# A minibinder for a MerR domain-containing protein

The starting design was a 64-residue, three-helix minibinder set against a largely helical surface of its target, a transcription regulator MerR DNA binding domain-containing protein from Chloroflexota. No design was made or assayed, and every structure and outcome here was computed.

Target: MIPENPSPKKYWYGTYEGYELRCQRRLQKDLGVDQAAAETILRLRNQVVELQSHIRQLEAELTAQVESQQLRLAHYREVYYEATWIELEIQE

Starting design: MEELKIITEMLIRFVEYLLRGDSKKAIRAAEEAIRELEKNPDSEDIKKILKDLKKLLRILKKKQ

Backbone model:
Amino acid sequence: MIPENPSPKKYWYGTYEGYELRCQRRLQKDLGVDQAAAETILRLRNQVVELQSHIRQLEAELTAQVESQQLRLAHYREVYYEATWIELEIQE
Amino acid sequence: MEELKIITEMLIRFVEYLLRGDSKKAIRAAEEAIRELEKNPDSEDIKKILKDLKKLLRILKKKQ
């Protein structure tokens, strides 16, 4: 039986296949779990990385909104200070 | 978004303990994460994570 040349699309690191296999073997050795459990652990790690990326993206969007509001508040303060400064002109 | 950050940190600690081979700390982190995830299992992604966590916790406890 000739195995098909499987290049599974789930290997997004075509050049890192050895890295995942080394991680799976280390997990099996260190934790005493089988290959299926090691695969589950690495799948969970990928899901956690995706969650972390989404959180960072949401935080960046929130920071941009806060900075935009602070720029608008600073503009209002400039207008207010200019009006107040004009009224405080000293008569000489 | 605060709950999602807490759950993600718990999951990060769980995975880190597993990668270090510290099954005792991994078990504790998984139990904490499961408690948080069960409060609001609204999305299919969270349900998948919860299912995988419970499976891994069972396996890890057998090795204790």
């Amino acid at each position: 039986m000739i195995p098909e040349n499987p290049s599974p699309k789930k290997y997004w690191y075509g050049t890192y296949e050895g890295y995942e296999l080394r991680c799976q073997r280390r997990l099996q050795k260190d934790l005493g779990v089988d290959q299926a459990a090691a695969e589950t652990i690495l799948r969970l790690r990928n899901q956690v990385v995706e969650l972390q990326s989404h959180i960072r993206q949401l935080e960046a969007e929130l920071t941009a909104q806060v900075e935009s509001q602070q720029l608008r508040l600073a503009h209002y303060r400039e207008v207010y200070y200019e009006a107040t400064w004009i009224e405080l002109e000293i008569q000489e | 978004m605060e709950e999602l950050k807490i759950i993600t940190e718990m999951l990060i600690r769980f995975v880190e303990y597993l990668l270090r081979g510290d099954s005792k700390k991994a078990i504790r982190a998984a139990e904490e994460a499961i408690r948080e995830l069960e409060k609001n299992p609204d999305s299919e992604d969270i349900k998948k994570i919860l299912k995988d966590l419970k499976k891994l916790l069972r396996i890890l406890k057998k090795k204790q």

The binder's first helix lay along the target from Glu59 back toward Leu27, presenting mostly hydrophobic side chains. Its third helix covered the target's Gly32 to Leu44 region. Salt bridges joined binder Lys5 to target Glu59 and binder Asp52 to target Arg43.

Each round made substitutions in the best design so far, the incumbent, and was judged against it.

## Round 1

Binder aspartate 52, which touched target Thr40 and paired with Arg43, was changed to asparagine. The variant ranked far worse and had no reliable bound structure. Asparagine keeps aspartate's approximate shape without its charge, so loss of the salt bridge was the likely cause.

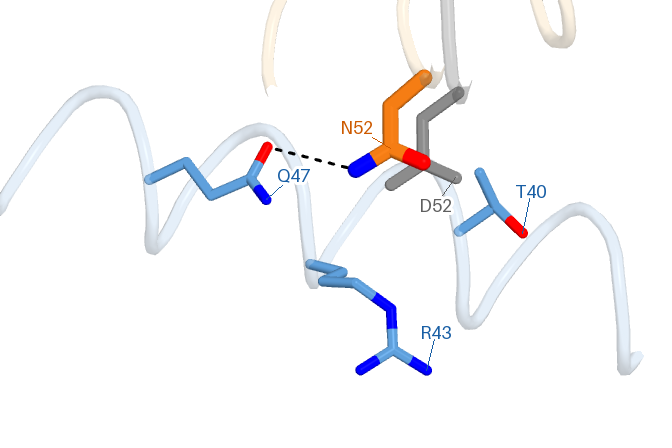
Binder aspartate 52 to asparagine near target Thr40, Arg43 and Gln47, with the old side chain gray, the new one orange and target residues blue. Only one of the repeated predictions is pictured each time, with dashes for its possible hydrogen bonds; the description keeps to bonds found in a majority of the models.

## Round 2

Binder leucine 11, against target Val48, became lysine, while aspartate 52, the partner of target Arg43, became proline. The pair was predicted to impair binding severely, leaving the binder's placement uncertain. Either could have been responsible: lysine brought charge to a hydrophobic contact, and proline removed the acid and tends to break helices.

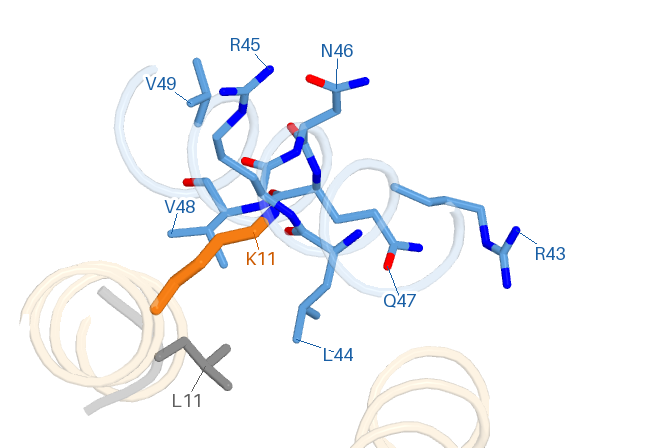
Binder leucine 11 to lysine, overlaid on the earlier pose beside target Arg43 to Val49.

## Round 3

This round changed binder threonine 8 to isoleucine and leucine 56 to lysine. Thr8 had met target Gln52 and Ile55, and Leu56 had nestled among target Ala37, Thr40 and Ile41. The design ranked much worse, with no dependable model of the complex. Charge in that largely nonpolar patch was the likelier problem, though neither substitution was tried alone.

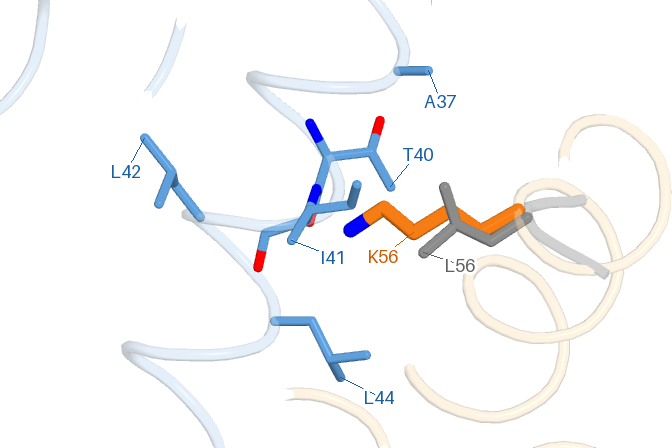
Binder leucine 56 to lysine, overlaid on the earlier pose near target Ala37, Thr40, Ile41 and Leu44.

## Round 4

Binder leucine 4, resting on target Ile55, went to aspartate, and isoleucine 59, on target Val33, went to leucine. Predicted binding was greatly impaired, and no convincing complex emerged. Aspartate is a poor partner for a hydrocarbon side chain, but the subtler change of shape at 59 could also have contributed.

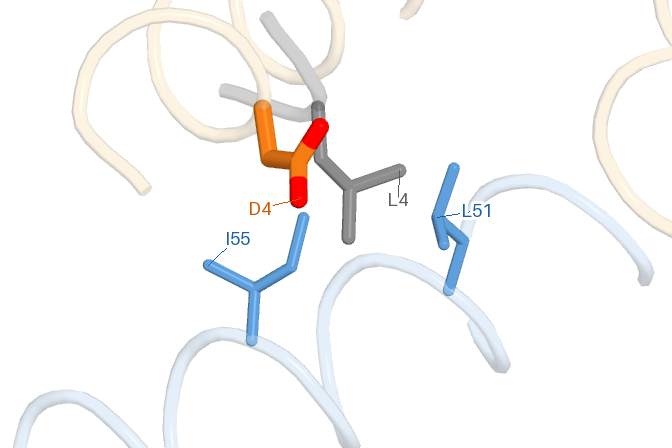
Binder leucine 4 to aspartate near target Leu51 and Ile55.

## Round 5

Binder leucine 18, which contacted target Leu31 and Ile41, was changed to arginine. This ranked far worse, and the binder could not be placed with confidence. A long, charged side chain probably could not be accommodated between those hydrophobic residues.

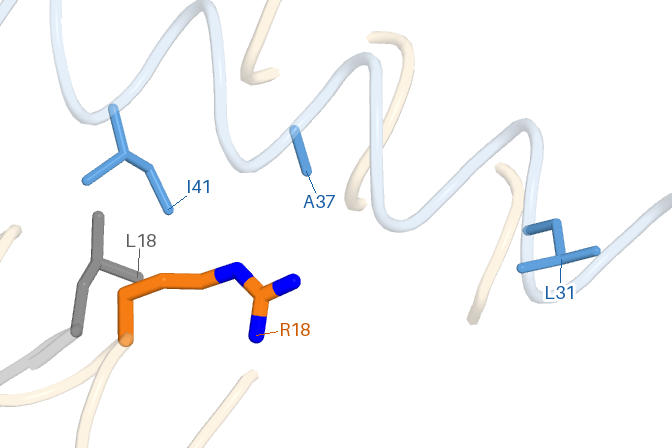
Binder leucine 18 to arginine near target Leu31, Ala37 and Ile41.

## Round 6

The binder substitutions were leucine 4 to methionine, at target Ile55, and valine 15 to aspartate, at target Leu44 and Arg45. Together they were predicted to impair binding badly, and the bound arrangement was unresolved. Methionine preserved hydrophobic character, so suspicion fell mainly on aspartate, whose charge beside Leu44 may have cost more than Arg45 could repay.

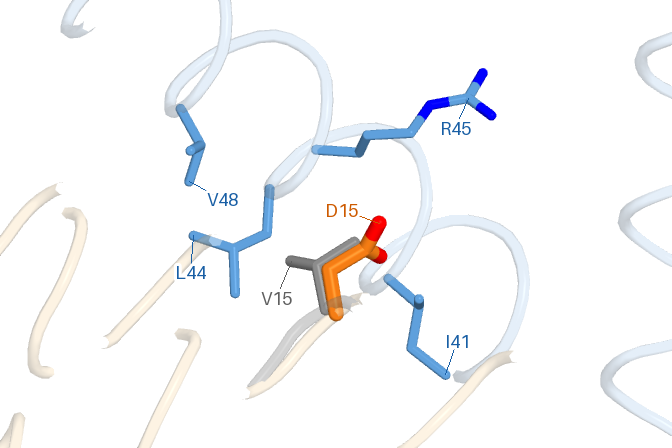
Binder valine 15 to aspartate, overlaid on the earlier pose near target Ile41, Leu44, Arg45 and Val48.

## Round 7

Binder leucine 18, between target Leu31 and Ile41, was changed to alanine. The variant ranked better and became the incumbent. Ala18 kept the contact with Ile41 but no longer reached Leu31, and binder Thr8 lost touch with target Gln52. Those losses did not explain the gain; perhaps a small, helix-favoring residue let the binder settle more comfortably.

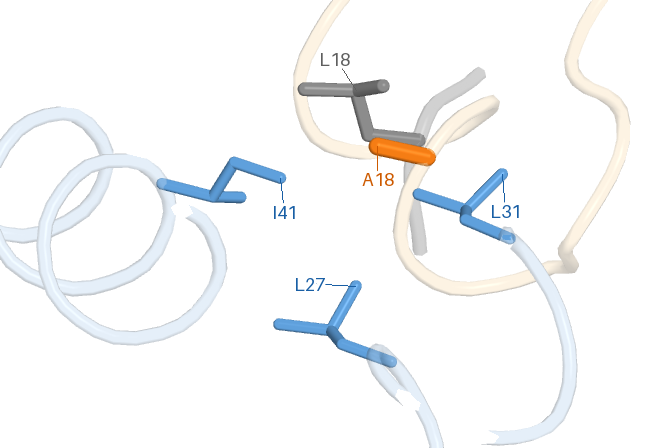
Binder leucine 18 to alanine near target Leu27, Leu31 and Ile41.

## Round 8

The binder's new alanine 18, touching target Ile41, became valine. The substitution was predicted to impair binding sharply. Val18 still met Ile41, but binder Ile12 parted from target Gln52 and binder Val15 from target Leu44. Size alone was no explanation, since the larger leucine had been tolerated. Valine branches next to the backbone, and bulk there may have displaced the helix.

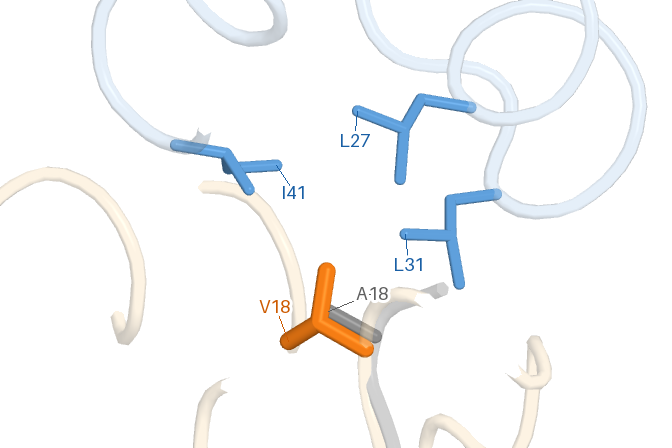
Binder alanine 18 to valine near target Leu27, Leu31 and Ile41.

## Round 9

Binder methionine 1, against target Leu58 and Glu59, became lysine, and leucine 4, against target Ile55, became glutamate. The result ranked far below the incumbent and gave no trustworthy complex. Although lysine might have paired with Glu59, both substitutions put charge where hydrophobic side chains had met, which probably outweighed any such benefit.

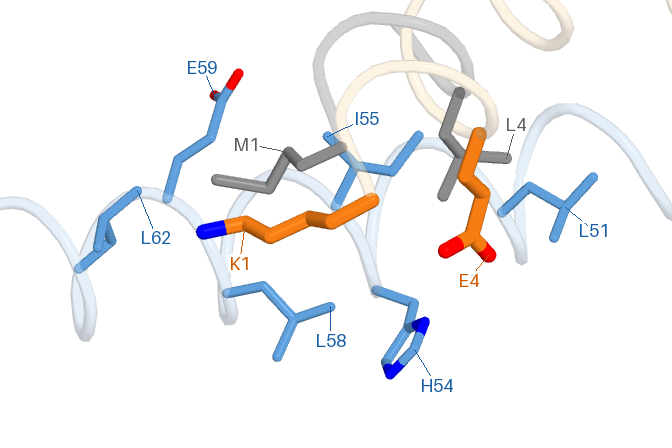
Binder methionine 1 to lysine and leucine 4 to glutamate, near target Leu51, Ile55, Leu58 and Glu59.

## Round 10

Binder leucine 19, on target Leu27, was changed to lysine, and leucine 56, on target Ala37, Thr40 and Ile41, to valine. A large impairment of binding was predicted. Lys19 sat near the like charge of target Arg45, and Val56 fell short of Ala37. The interface rearranged: binder Phe14 moved from target Leu44 to Ile41, and binder Val15 also left Leu44. Repulsion and poorer packing may both have mattered.

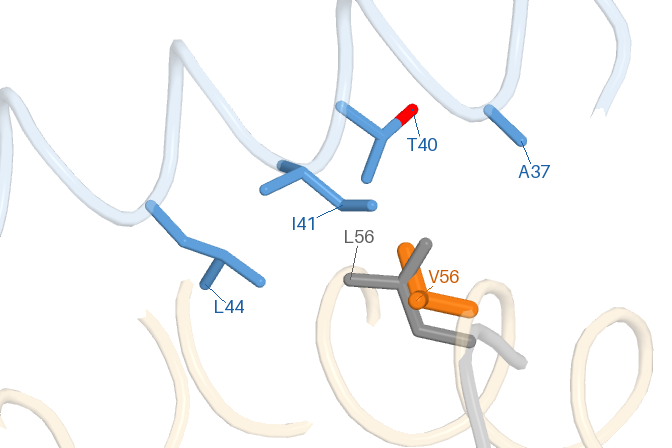
Binder leucine 56 to valine near target Ala37, Thr40, Ile41 and Leu44.

## Round 11

Binder alanine 18, at target Ile41, became arginine, and aspartate 52, at target Thr40, became glutamine. The variant ranked much worse, with its position on the target in doubt. This agreed with earlier rounds, in which arginine at 18 and a neutral amide at 52 had each been damaging alone.

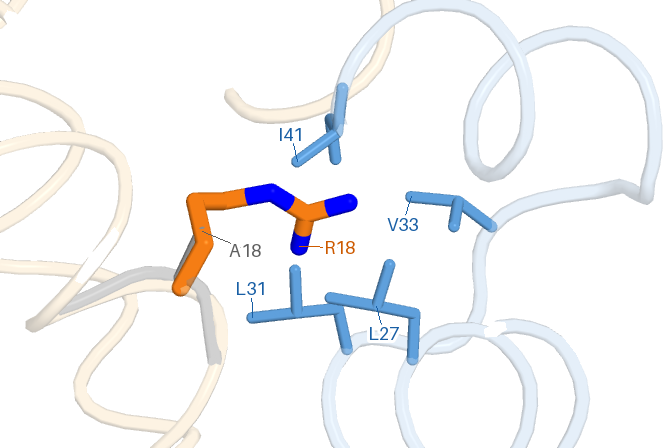
Binder alanine 18 to arginine, overlaid on the earlier pose near target Leu27, Leu31, Val33 and Ile41.

## Round 12

Binder glycine 21, a loop residue that only grazed target Asp30 and Leu31, was changed to phenylalanine. Predicted binding was essentially unchanged, and the incumbent stayed. The ring lay against target Arg26, Leu27 and Asp30, but binder Lys63 lost its hydrogen bond to the backbone of target Gly32. The gain and loss may have canceled.

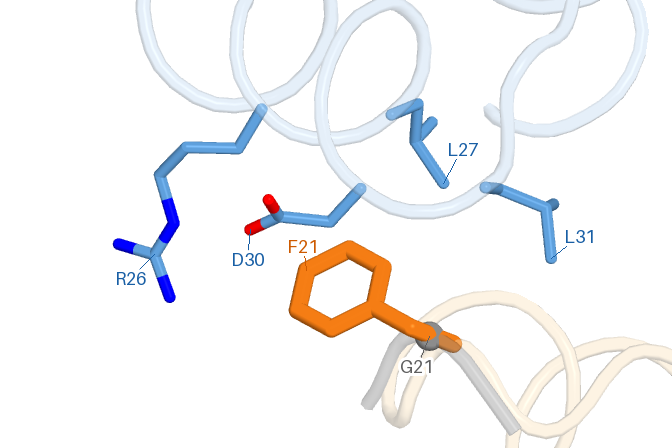
Binder glycine 21 to phenylalanine near target Arg26, Leu27, Asp30 and Leu31.

## Round 13

Binder isoleucine 49, against target Leu44, went to leucine, and leucine 60, against target Leu31, went to phenylalanine. Although both kept their hydrophobic character, the design ranked far worse. Leu49 merely brushed target Leu44 and Gln47, while Phe60 spread across target Leu31, Val33 and Ile41. Looser packing at 49 or crowding at 60 could have been the cause.

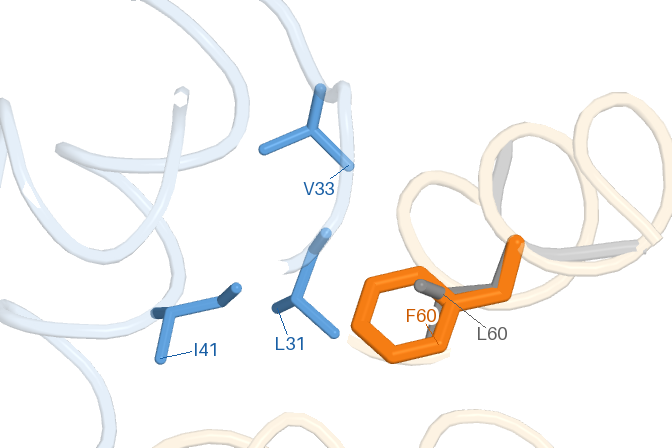
Binder leucine 60 to phenylalanine near target Leu31, Val33 and Ile41, with the old binder overlaid on the new pose.

## Round 14

Binder alanine 18, at target Ile41, became tryptophan, and aspartate 52, at target Thr40, became phenylalanine. The combination was predicted to impair binding heavily and yielded no credible bound structure. Tryptophan may have overfilled its site, and phenylalanine could not pair with target Arg43; their effects were not separated.

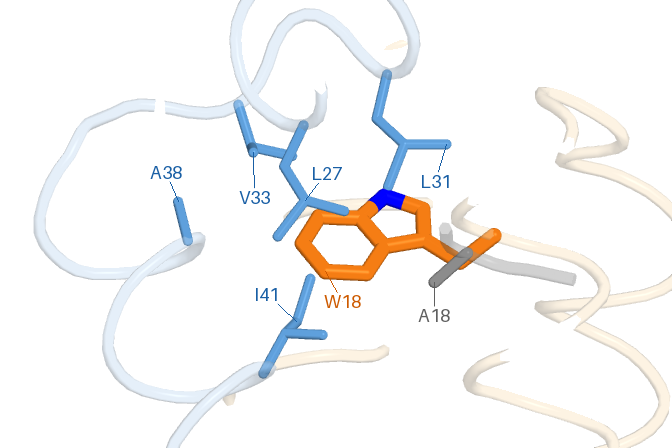
Binder alanine 18 to tryptophan, overlaid on the earlier pose near target Leu27, Leu31, Val33, Ala38 and Ile41.

## Round 15

Binder lysine 55, with no lasting target contact, was changed to tyrosine. Lysine 63, which leaned on target Gly32 and hydrogen-bonded to its backbone, was changed to asparagine. The pair was predicted to improve binding, and both substitutions joined Ala18 in the incumbent.

Tyr55 lay against target Ala37 and Thr40, while Asn63 kept the hydrogen bond. The ring's cover over these small residues was a plausible benefit, as was having less positive charge on the helix facing target Arg43, but neither substitution could be credited alone.

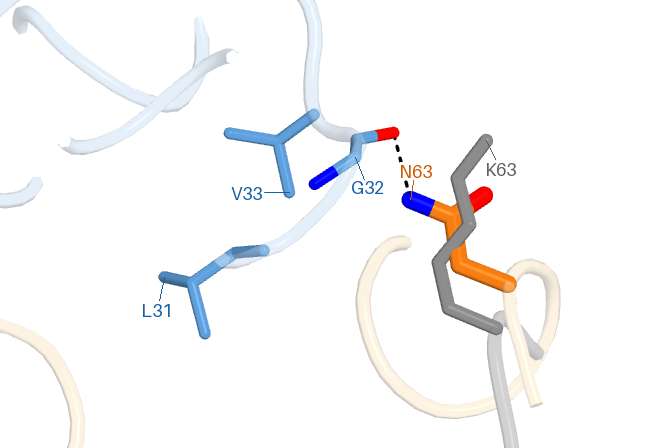
Binder lysine 63 to asparagine near target Leu31, Gly32 and Val33.

## Round 16

Binder isoleucine 12, against target Val48 and Gln52, and serine 23, in faint contact with target Leu31, both became alanine. The design ranked better, and both substitutions were carried forward. Each alanine only skimmed its predecessor's partners. Binder Thr8 gained a contact with target Leu51, while binder Leu11 left target Val48. The contacts offered no clear explanation, though alanine's helical preference or a small shift of the first helix might have helped.

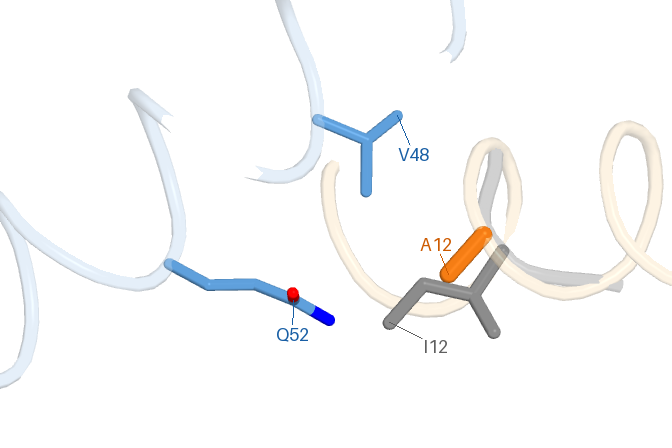
Binder isoleucine 12 to alanine near target Val48 and Gln52.

## Round 17

Binder glutamate 36, which had no regular target partner, became leucine, and lysine 48, near the like charge of target Arg43, became serine. The variant ranked about level with the incumbent and was not kept. Neither new residue engaged the target. The apparent repulsion may have been minor, since a flexible lysine can turn toward solvent.

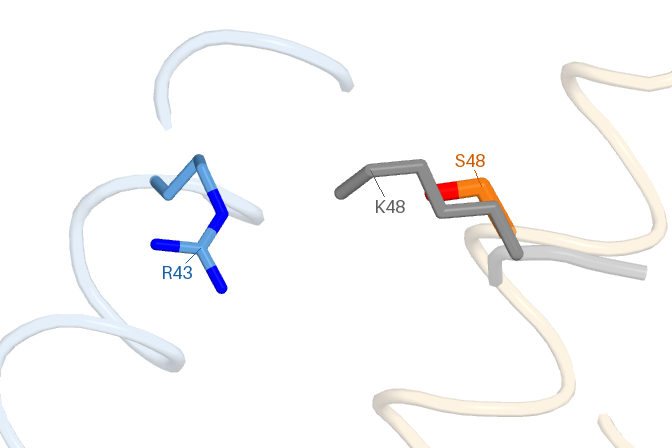
Binder lysine 48 to serine near target Arg43.

## Round 18

Binder glutamate 16 was changed to arginine and glutamate 36 to leucine; neither had made a persistent target contact. Binding was predicted to stay about the same, and the incumbent was retained. The new side chains also stayed clear of the target, which probably explained the tolerance even of a charge reversal.

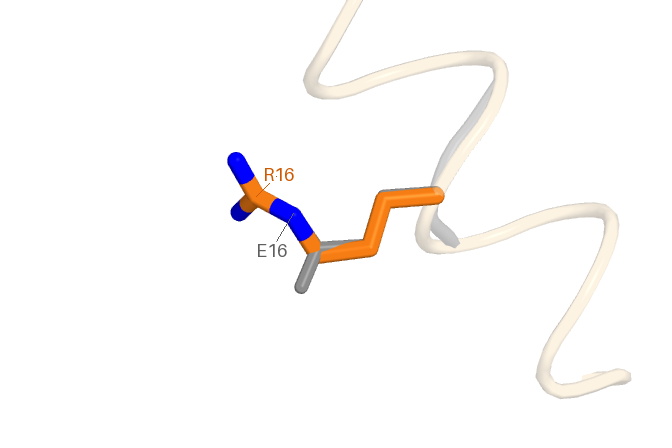
Binder glutamate 16 to arginine, with no target residue near enough to draw.

## The best design

The design from round 16 was best overall, ranking far better than the start, with a confidently predicted interface. It carried isoleucine 12, leucine 18 and serine 23 to alanine, lysine 55 to tyrosine and lysine 63 to asparagine.

Final design: MEELKIITEMLARFVEYALRGDAKKAIRAAEEAIRELEKNPDSEDIKKILKDLKYLLRILKKNQ

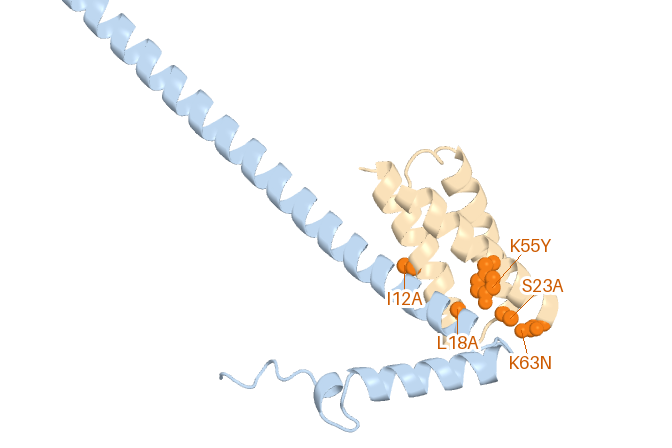
The final complex, with the target pale blue, the binder pale orange and side chains differing from the start as orange spheres.

## What the target wants

The predictions favored a hydrophobic strip along the binder's first helix and amino terminus: Met1 on target Leu58, Leu4 on Ile55, Phe14 and Val15 on Leu44, and Leu19 on Leu27. At binder position 18, facing target Ile41, alanine did best and leucine was tolerated. Alanines at 12 and 23 were favored as a pair.

On the third helix, the favored design placed Ile49 and Leu53 on target Leu44, Leu56 on Ala37, Thr40 and Ile41, Ile59 on Val33 and Leu60 on Leu31. Tyr55, covering target Ala37 and Thr40, was favored together with Asn63, which hydrogen-bonded to the backbone of target Leu31 and Gly32. The clearest polar preference was for aspartate at binder position 52, opposite target Arg43. The salt bridge from binder Lys5 to target Glu59 was retained but never probed.

The predictions argued against neutralizing Asp52 and against valine or arginine at 18. Every variant that put charge on a hydrophobic contact ranked far worse, although most carried a second substitution. Even hydrophobic exchanges could be costly, while added contact at the rim through Phe21 and the changes tried at 16, 36 and 48 brought no predicted gain.